The target was streptothricin acetyltransferase from Streptomyces lavendulae.

Target sequence: MTTTHGSTYEFRSARPGDAEAIEGLDGSFTTSTVFEVDVTGDGFALREVPADPPLVKVFPDDGGSDGEDGAEGEDADSRTFVAVGADGDLAGFAAVSYSAWNQRLTIEDIEVAPGHRGKGIGRVLMRHAADFARERGAGHLWLEVTNVNAPAIHAYRRMGFAFCGLDSALYQGTASEGEHALYMSMPCP

Starting minibinder sequence: HLTPKQALEIRVEEIKAELKGKGNTFLRLQLEPEDPEHVILFVIFIPDDDSEKEIVVILLVTVEQLQ

Backbone model:
Amino acid sequence: MTTTHGSTYEFRSARPGDAEAIEGLDGSFTTSTVFEVDVTGDGFALREVPADPPLVKVFPDDGGSDGEDGAEGEDADSRTFVAVGADGDLAGFAAVSYSAWNQRLTIEDIEVAPGHRGKGIGRVLMRHAADFARERGAGHLWLEVTNVNAPAIHAYRRMGFAFCGLDSALYQGTASEGEHALYMSMPCP
Amino acid sequence: HLTPKQALEIRVEEIKAELKGKGNTFLRLQLEPEDPEHVILFVIFIPDDDSEKEIVVILLVTVEQLQ
Repeated sequence: MTTTHGSTYEFRSARPGDAEAIEGLDGSFTTSTVFEVDVTGDGFALREVPADPPLVKVFPDDGGSDGEDGAEGEDADSRTFVAVGADGDLAGFAAVSYSAWNQRLTIEDIEVAPGHRGKGIGRVLMRHAADFARERGAGHLWLEVTNVNAPAIHAYRRMGFAFCGLDSALYQGTASEGEHALYMSMPCP
Repeated sequence: HLTPKQALEIRVEEIKAELKGKGNTFLRLQLEPEDPEHVILFVIFIPDDDSEKEIVVILLVTVEQLQ
């Protein structure tokens, strides 16, 4: 017997009233693996390794925003998309910006609330980001992700992103000190 | 007696009937390379009175239901 249950969400541009929920959305995660970064004089290599015990990453109160106030801070080159659950809860968001000089659509932040993960919401948010990228004439989408966020890295790879860079200094002086920033990109679909 | 495909088609029509208002409905599929027996089906409704908004019903379906 196959039982097909659906989850219902509203996807739209953010409004001023969404700002508090976007800012407060829980981006924490647990992972049983991380991507270890081996830096040599000739470059770097990535290796996925077990995290035992599993790593729990809790983001502190942001020293800046976890998201953006899309409606109030939005211009022609920036947009925030939200997913709202049937109960009115913010289920996720994606904040994006377009840079004309290199035709890049940056995913500034993308988060799905823990209780709403694994349902395809991130894919729909990314489709909206890709639609915006096409509207602006972007050649590619680009993002930053910490090396310890293996679940997100796997999700991005399934979406078509590939690794394109490393910054081992980005998080110095922050709560994420010791982590490496990985950059990933994909051609605009 | 319904096939898995027929049961899914009926479920999709039920979802369309439950969506309120005038608008357009689209179906999209997303493959899961790590789970080759399942596919994500998006039932997407765009209201005529607010085309900047989508209502999306997200279903996990089997390849059998699509054949």

All structures and binding effects described here came from computation, not from measurement.

Predicted binding to the target under E52P, I55R and V56L was severely impaired relative to the starting design, which served as the reference. In the binder's third strand, Ile55 had rested against target Glu10, while Val56 had packed against target Phe11 and made a backbone hydrogen bond with Tyr9. Loop residue Glu52 had only grazed the target. The variant could not be placed reliably, so the loss could not be traced to one substitution.

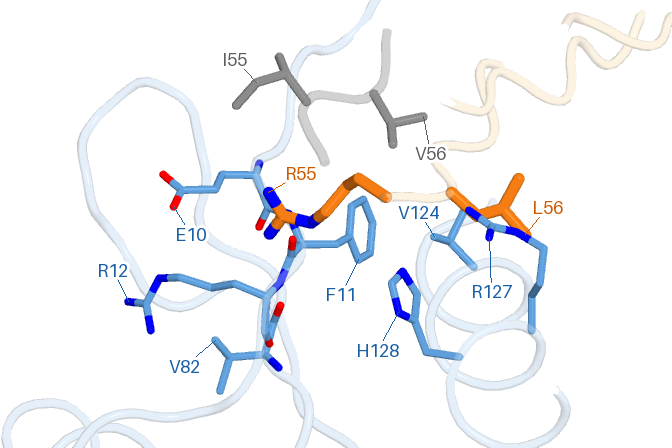
I55R and V56L overlaid on the reference pose near target Glu10, Phe11 and Val124, with old side chains gray, new ones orange and target residues blue. Throughout, dashed lines are the polar contacts of just the one model drawn; some don't hold up in repeat predictions, and the text doesn't count them.

When it came to R11H, Q30E and E54L, modelled binding stayed about where it was, and the reference was kept. Binder position 11 still only brushed target Thr4, while position 30, in the first strand, exchanged packing against target Arg123 for a salt bridge with Arg127. In the third strand, Leu54 lost the glutamate's salt bridge to target Arg127 and hydrogen bond to His128, but kept its packing on His128 and backbone bond to Phe11. The new salt bridge may have offset the lost one.

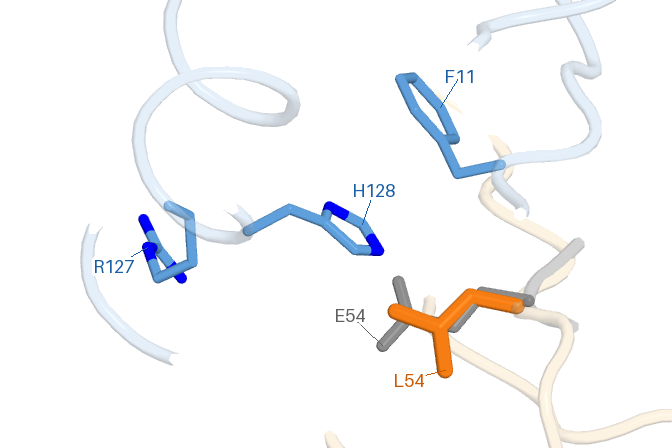
E54L beside target Phe11, Arg127 and His128.

For the L8Q, E54D and V56Q variant, the computed result was a large loss, with no dependable pose. The binder's helical Leu8 had made no lasting target contact. Aspartate at binder position 54 may have fallen short of target Arg127 and His128, and polar glutamine at 56 may have suited target Phe11 poorly.

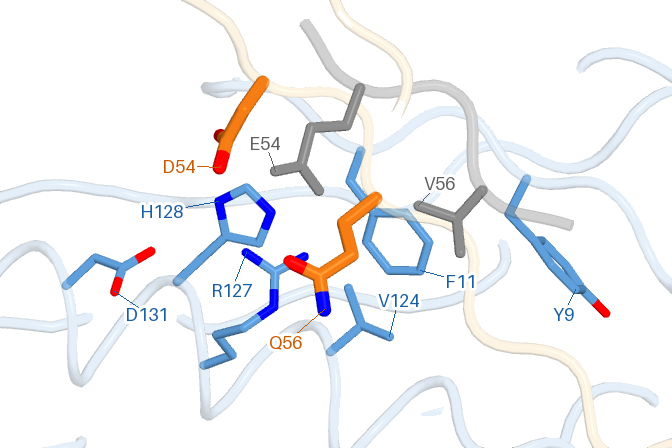
E54D and V56Q overlaid on the reference pose near target Tyr9, Phe11, Arg127 and His128.

The K53Q and E54L variant, modelled with the target, was seemingly a much weaker binder and had no clear placement. Binder Lys53 had lain against target Glu10, just ahead of the third strand. E54L had been tolerated alongside R11H and Q30E, so the cause could have been the loss of the lysine, the absence of a replacement acid for target Arg127, or both.

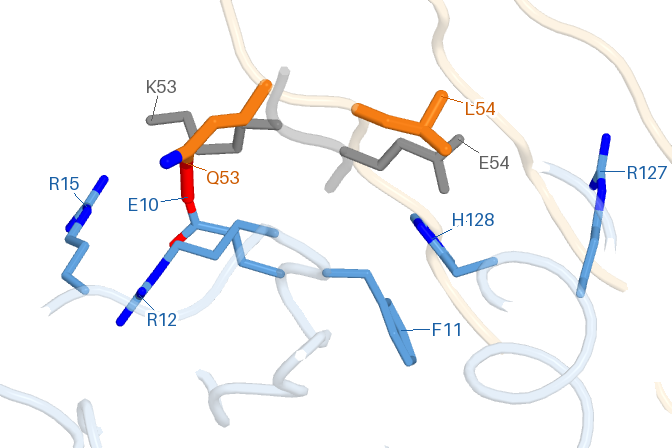
K53Q and E54L with target Glu10, Arg12, Arg127 and His128.

Under D50Q, I58K and Q65R, predicted binding was greatly impaired, and the pose became uncertain. Binder Ile58 had made a backbone bond with target Ser7 and packed against Tyr9 and Lys119, so a lysine there may have met charge repulsion. Of the two binder loop residues, Gln65 had hydrogen-bonded to target Thr4, whereas Asp50 had no regular partner.

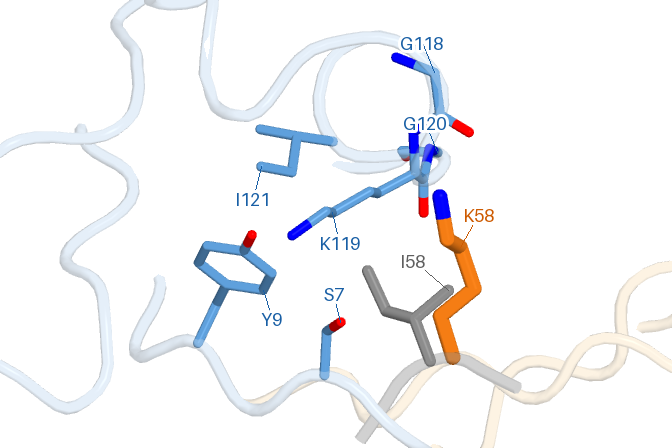
I58K overlaid on the reference pose near target Ser7, Tyr9 and Lys119.

With I44W and Q65Y, computed binding got much worse, and no reliable complex emerged. Ile44, in the binder's second strand, had only skimmed target Arg127. A bulky tryptophan might have crowded that spot, or tyrosine might have failed to reproduce the hydrogen bond from binder Gln65 to target Thr4.

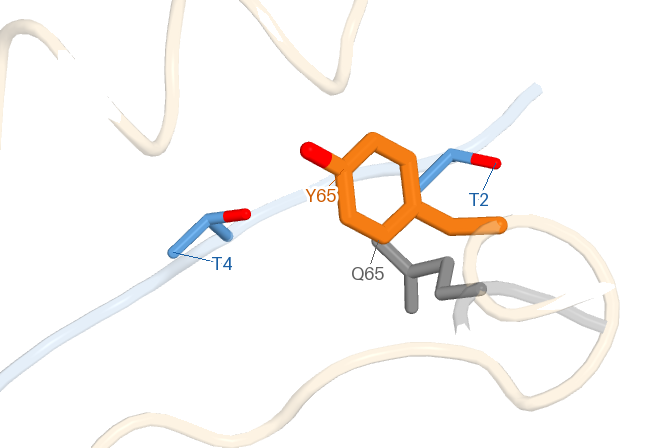
Q65Y beside target Thr2 and Thr4.

For V12I, L19Q and D48N, the predicted result was parity with the reference, and the substitutions were not retained. None of these helix and loop positions in the binder held a steady target contact before or after. Elsewhere, binder Val57 lost its packing against target Gly6 at no evident cost.

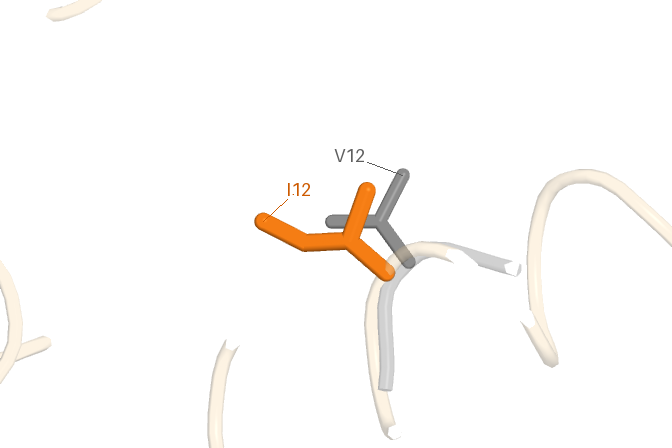
V12I, with no target residue near enough to be drawn.

Modelled in complex, the V57Q and I58Y variant appeared to bind far more weakly and could not be positioned with confidence. Binder Val57 had packed against target Gly6 and Thr8, and binder Ile58 against target Tyr9 and Lys119. Both substitutions replaced compact, beta-branched side chains, which favor strands, with larger ones that may have disturbed the pairing with the target.

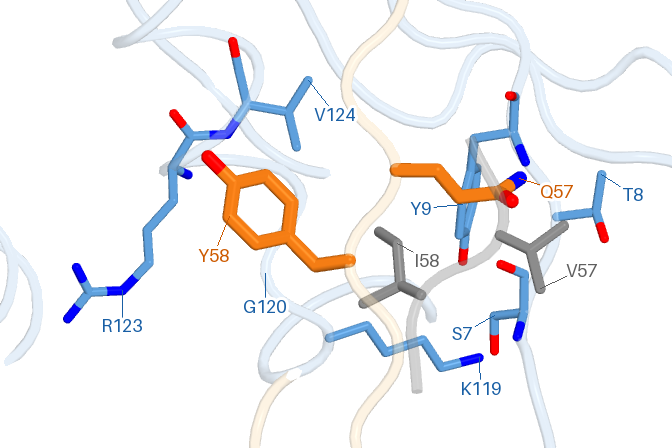
V57Q and I58Y overlaid on the reference pose near target Thr8, Tyr9 and Lys119.

Expected binding under F42T and I58W was sharply impaired, again without a trustworthy pose. Phe42, in the binder's second strand, had covered target Val124, and threonine offered less nonpolar surface. This was also another large loss involving a longer or bulkier residue at binder position 58, which suggested limited room there, although no variant changed that position alone.

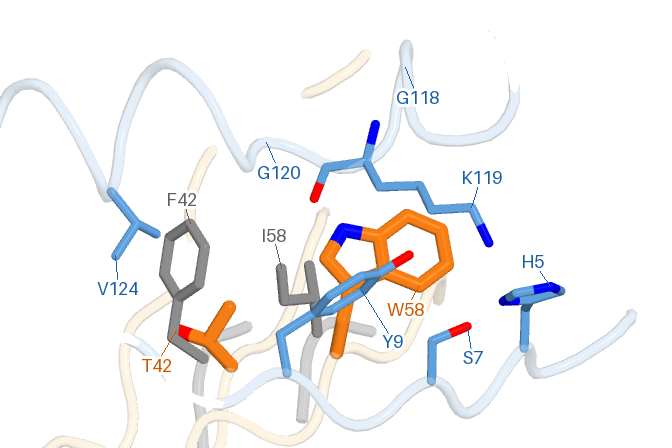
F42T and I58W with target Tyr9, Lys119, Gly120 and Val124.

As for L31V and E32D, predicted binding stayed roughly level, and the reference stood. Binder position 31 made no persistent target contact with either side chain. Binder Glu32 had lightly touched target Arg123 and Arg158, and the shorter aspartate grazed only Arg158, so little of the interface had changed.

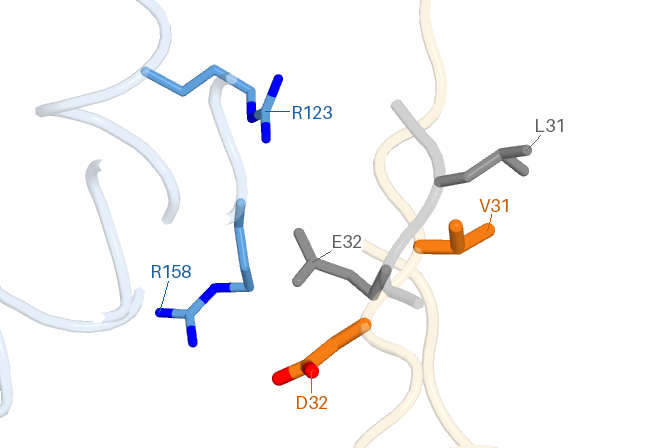
L31V and E32D with target Arg123 and Arg158.

The E32Q, F42N and K53H variant came out on a par with the reference in computed binding and was not carried forward. Binder Gln32 now packed against target Arg123, while binder His53 kept the packing on target Glu10, added a hydrogen bond to it and reached Arg12. In return, binder Asn42 scarcely met target Val124, and binder Gln30 and Ile58 lost their packing on target Arg123 and Lys119, respectively. Gains and losses may have cancelled, and an aromatic ring at binder position 42 was dispensable in this setting.

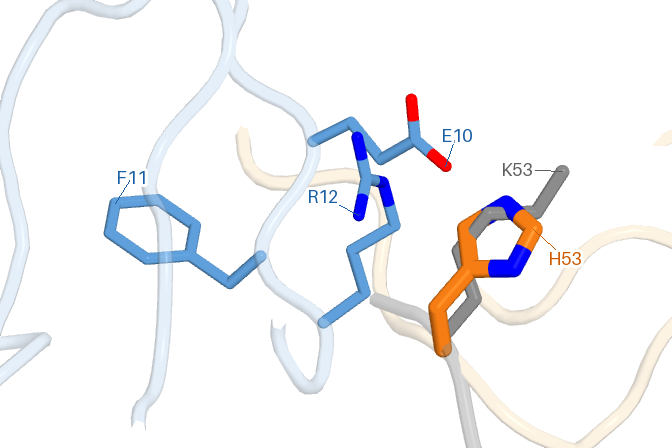
K53H beside target Glu10, Phe11 and Arg12.

The I55M and V56F variant was, as modelled, a far weaker binder with no settled pose. Flexible methionine replaced the isoleucine lying on target Glu10, and phenylalanine replaced the valine against target Phe11. Leucine, glutamine and phenylalanine at binder position 56 had each accompanied a large loss, suggesting a site sized for valine, though other substitutions were always present.

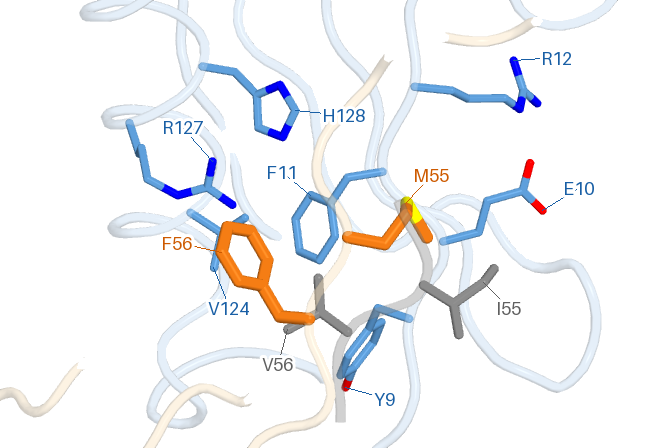
I55M and V56F overlaid on the reference pose near target Tyr9, Glu10 and Phe11.

Under L19Q, Q30E and V39Y, predicted binding was improved, and this variant became the reference. Where binder Gln30 had simply packed against target Arg123, glutamate formed a salt bridge, and the backbone of binder Leu31 gained a hydrogen bond to the same arginine. Binder positions 19 and 39 had no steady target contact before or after. Charge pairing was a plausible contributor, but Q30E and L19Q had each appeared in a neutral variant, so no single substitution could be credited.

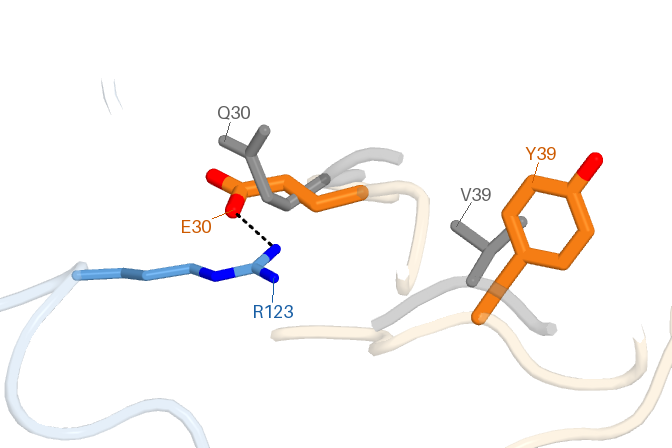
Q30E and V39Y with target Arg123.

When it came to L59A and L60T, modelled binding got worse than that of the new reference, and both were dropped. Binder Leu59 had packed against target Thr4 and Gly6, whereas alanine only brushed His5 and Gly6. Binder position 60 lost its faint contact with target Thr4, and binder Glu34 no longer packed on target Arg158. Thinner packing at this end of the third strand probably contributed.

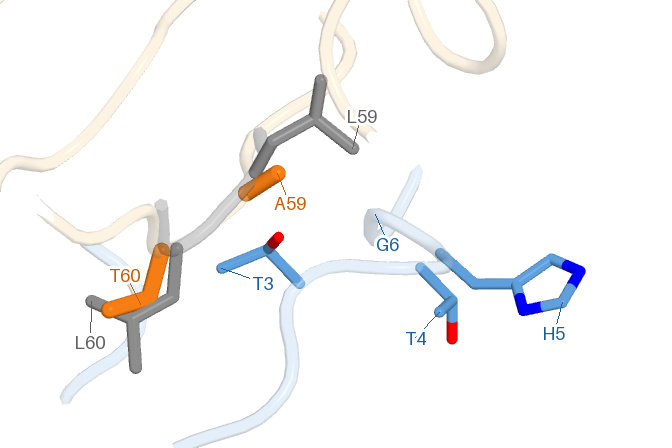
L59A and L60T beside target Thr4, His5 and Gly6.

For V57S and I58L, the prediction was a large loss relative to the reference, and the binder sat differently. Binder Ser57 hydrogen-bonded to target Glu10, away from the valine's former partners, Gly6 and Thr8. Binder Leu58 made its backbone bond with target Phe11 instead of Ser7, and packed against Phe11, Val124 and His128. The strand pairing had shifted, suggesting that the two beta-branched residues had helped to set its register.

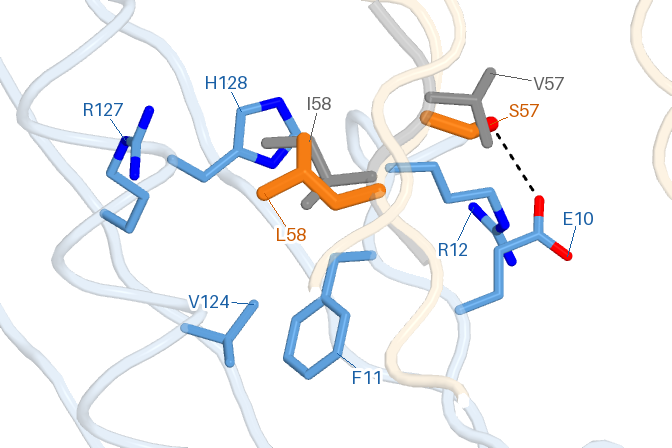
V57S and I58L near target Glu10, Phe11, Val124 and His128, with the reference binder overlaid on the variant's pose.

The P33D and L60Q variant, modelled with the target, was seemingly a much stronger binder and became the reference. Binder Leu60 had hardly reached target Thr4, but glutamine, with its polar amide, hydrogen-bonded to the backbone of target Gly118. Binder Pro33 had rested on target Arg158, whereas aspartate had no steady partner. Elsewhere, binder Glu30 moved its salt bridge from target Arg123 to Arg127, and binder Lys53 gained one with target Glu10 while nearing the like-charged Arg15. The contacts of binder Leu31 with target Arg123 and binder Glu34 with target Arg158, a hydrogen bond and packing respectively, were lost. The new bond to Gly118 may have anchored the strand's end, but the two substitutions were not tested separately.

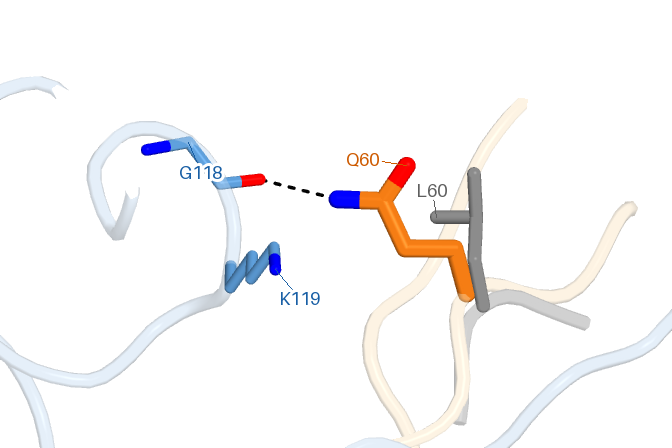
L60Q beside target Gly118 and Lys119.

The best design overall carried L19Q, Q30E, P33D, V39Y and L60Q. It was predicted to bind far better than the starting design, and its interface was modelled with confidence.

Final sequence: HLTPKQALEIRVEEIKAEQKGKGNTFLRLELEDEDPEHYILFVIFIPDDDSEKEIVVILQVTVEQLQ

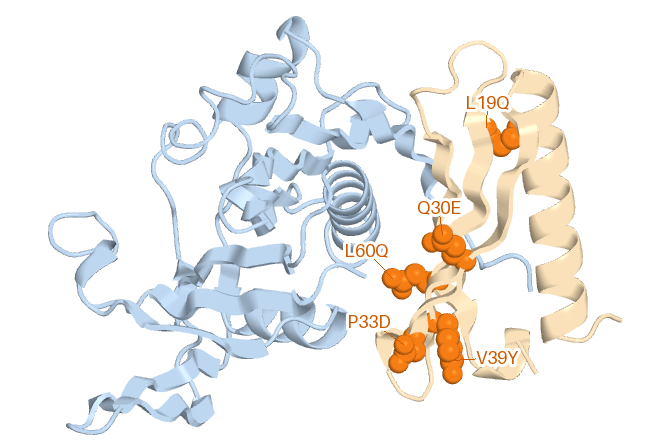
The whole final complex, with the target pale blue, the binder pale orange and side chains that differ from the start as orange spheres.

Against this target, the predictions favored a binder strand paired with the target's N-terminal strand, through backbone bonds from binder Glu54, Val56 and Ile58 to target Phe11, Tyr9 and Ser7, respectively. They favored compact, beta-branched, nonpolar side chains at binder positions 55 to 58, followed by a leucine at 59 to pack on target Thr4. The best design added hydrogen bonds from binder Gln60 to target Gly118 and from binder Gln65 to target Thr4.

Around that strand, the favored arrangement set acids against the target's helical arginines, with binder Glu30 and Glu54 meeting target Arg127 and binder Glu32 meeting target Arg123. Binder Lys53 paired with target Glu10, and binder Phe42 covered target Gly120 and Val124, although both positions tolerated a change in one combination.

The predictions chiefly argued against disturbing binder positions 55 to 58, since every variant that did so fared far worse, even with conservative replacements. More tentatively, they disfavored trimming binder Leu59, adding bulk at positions 44 and 65, and removing Glu54 without supplying another acid for target Arg127.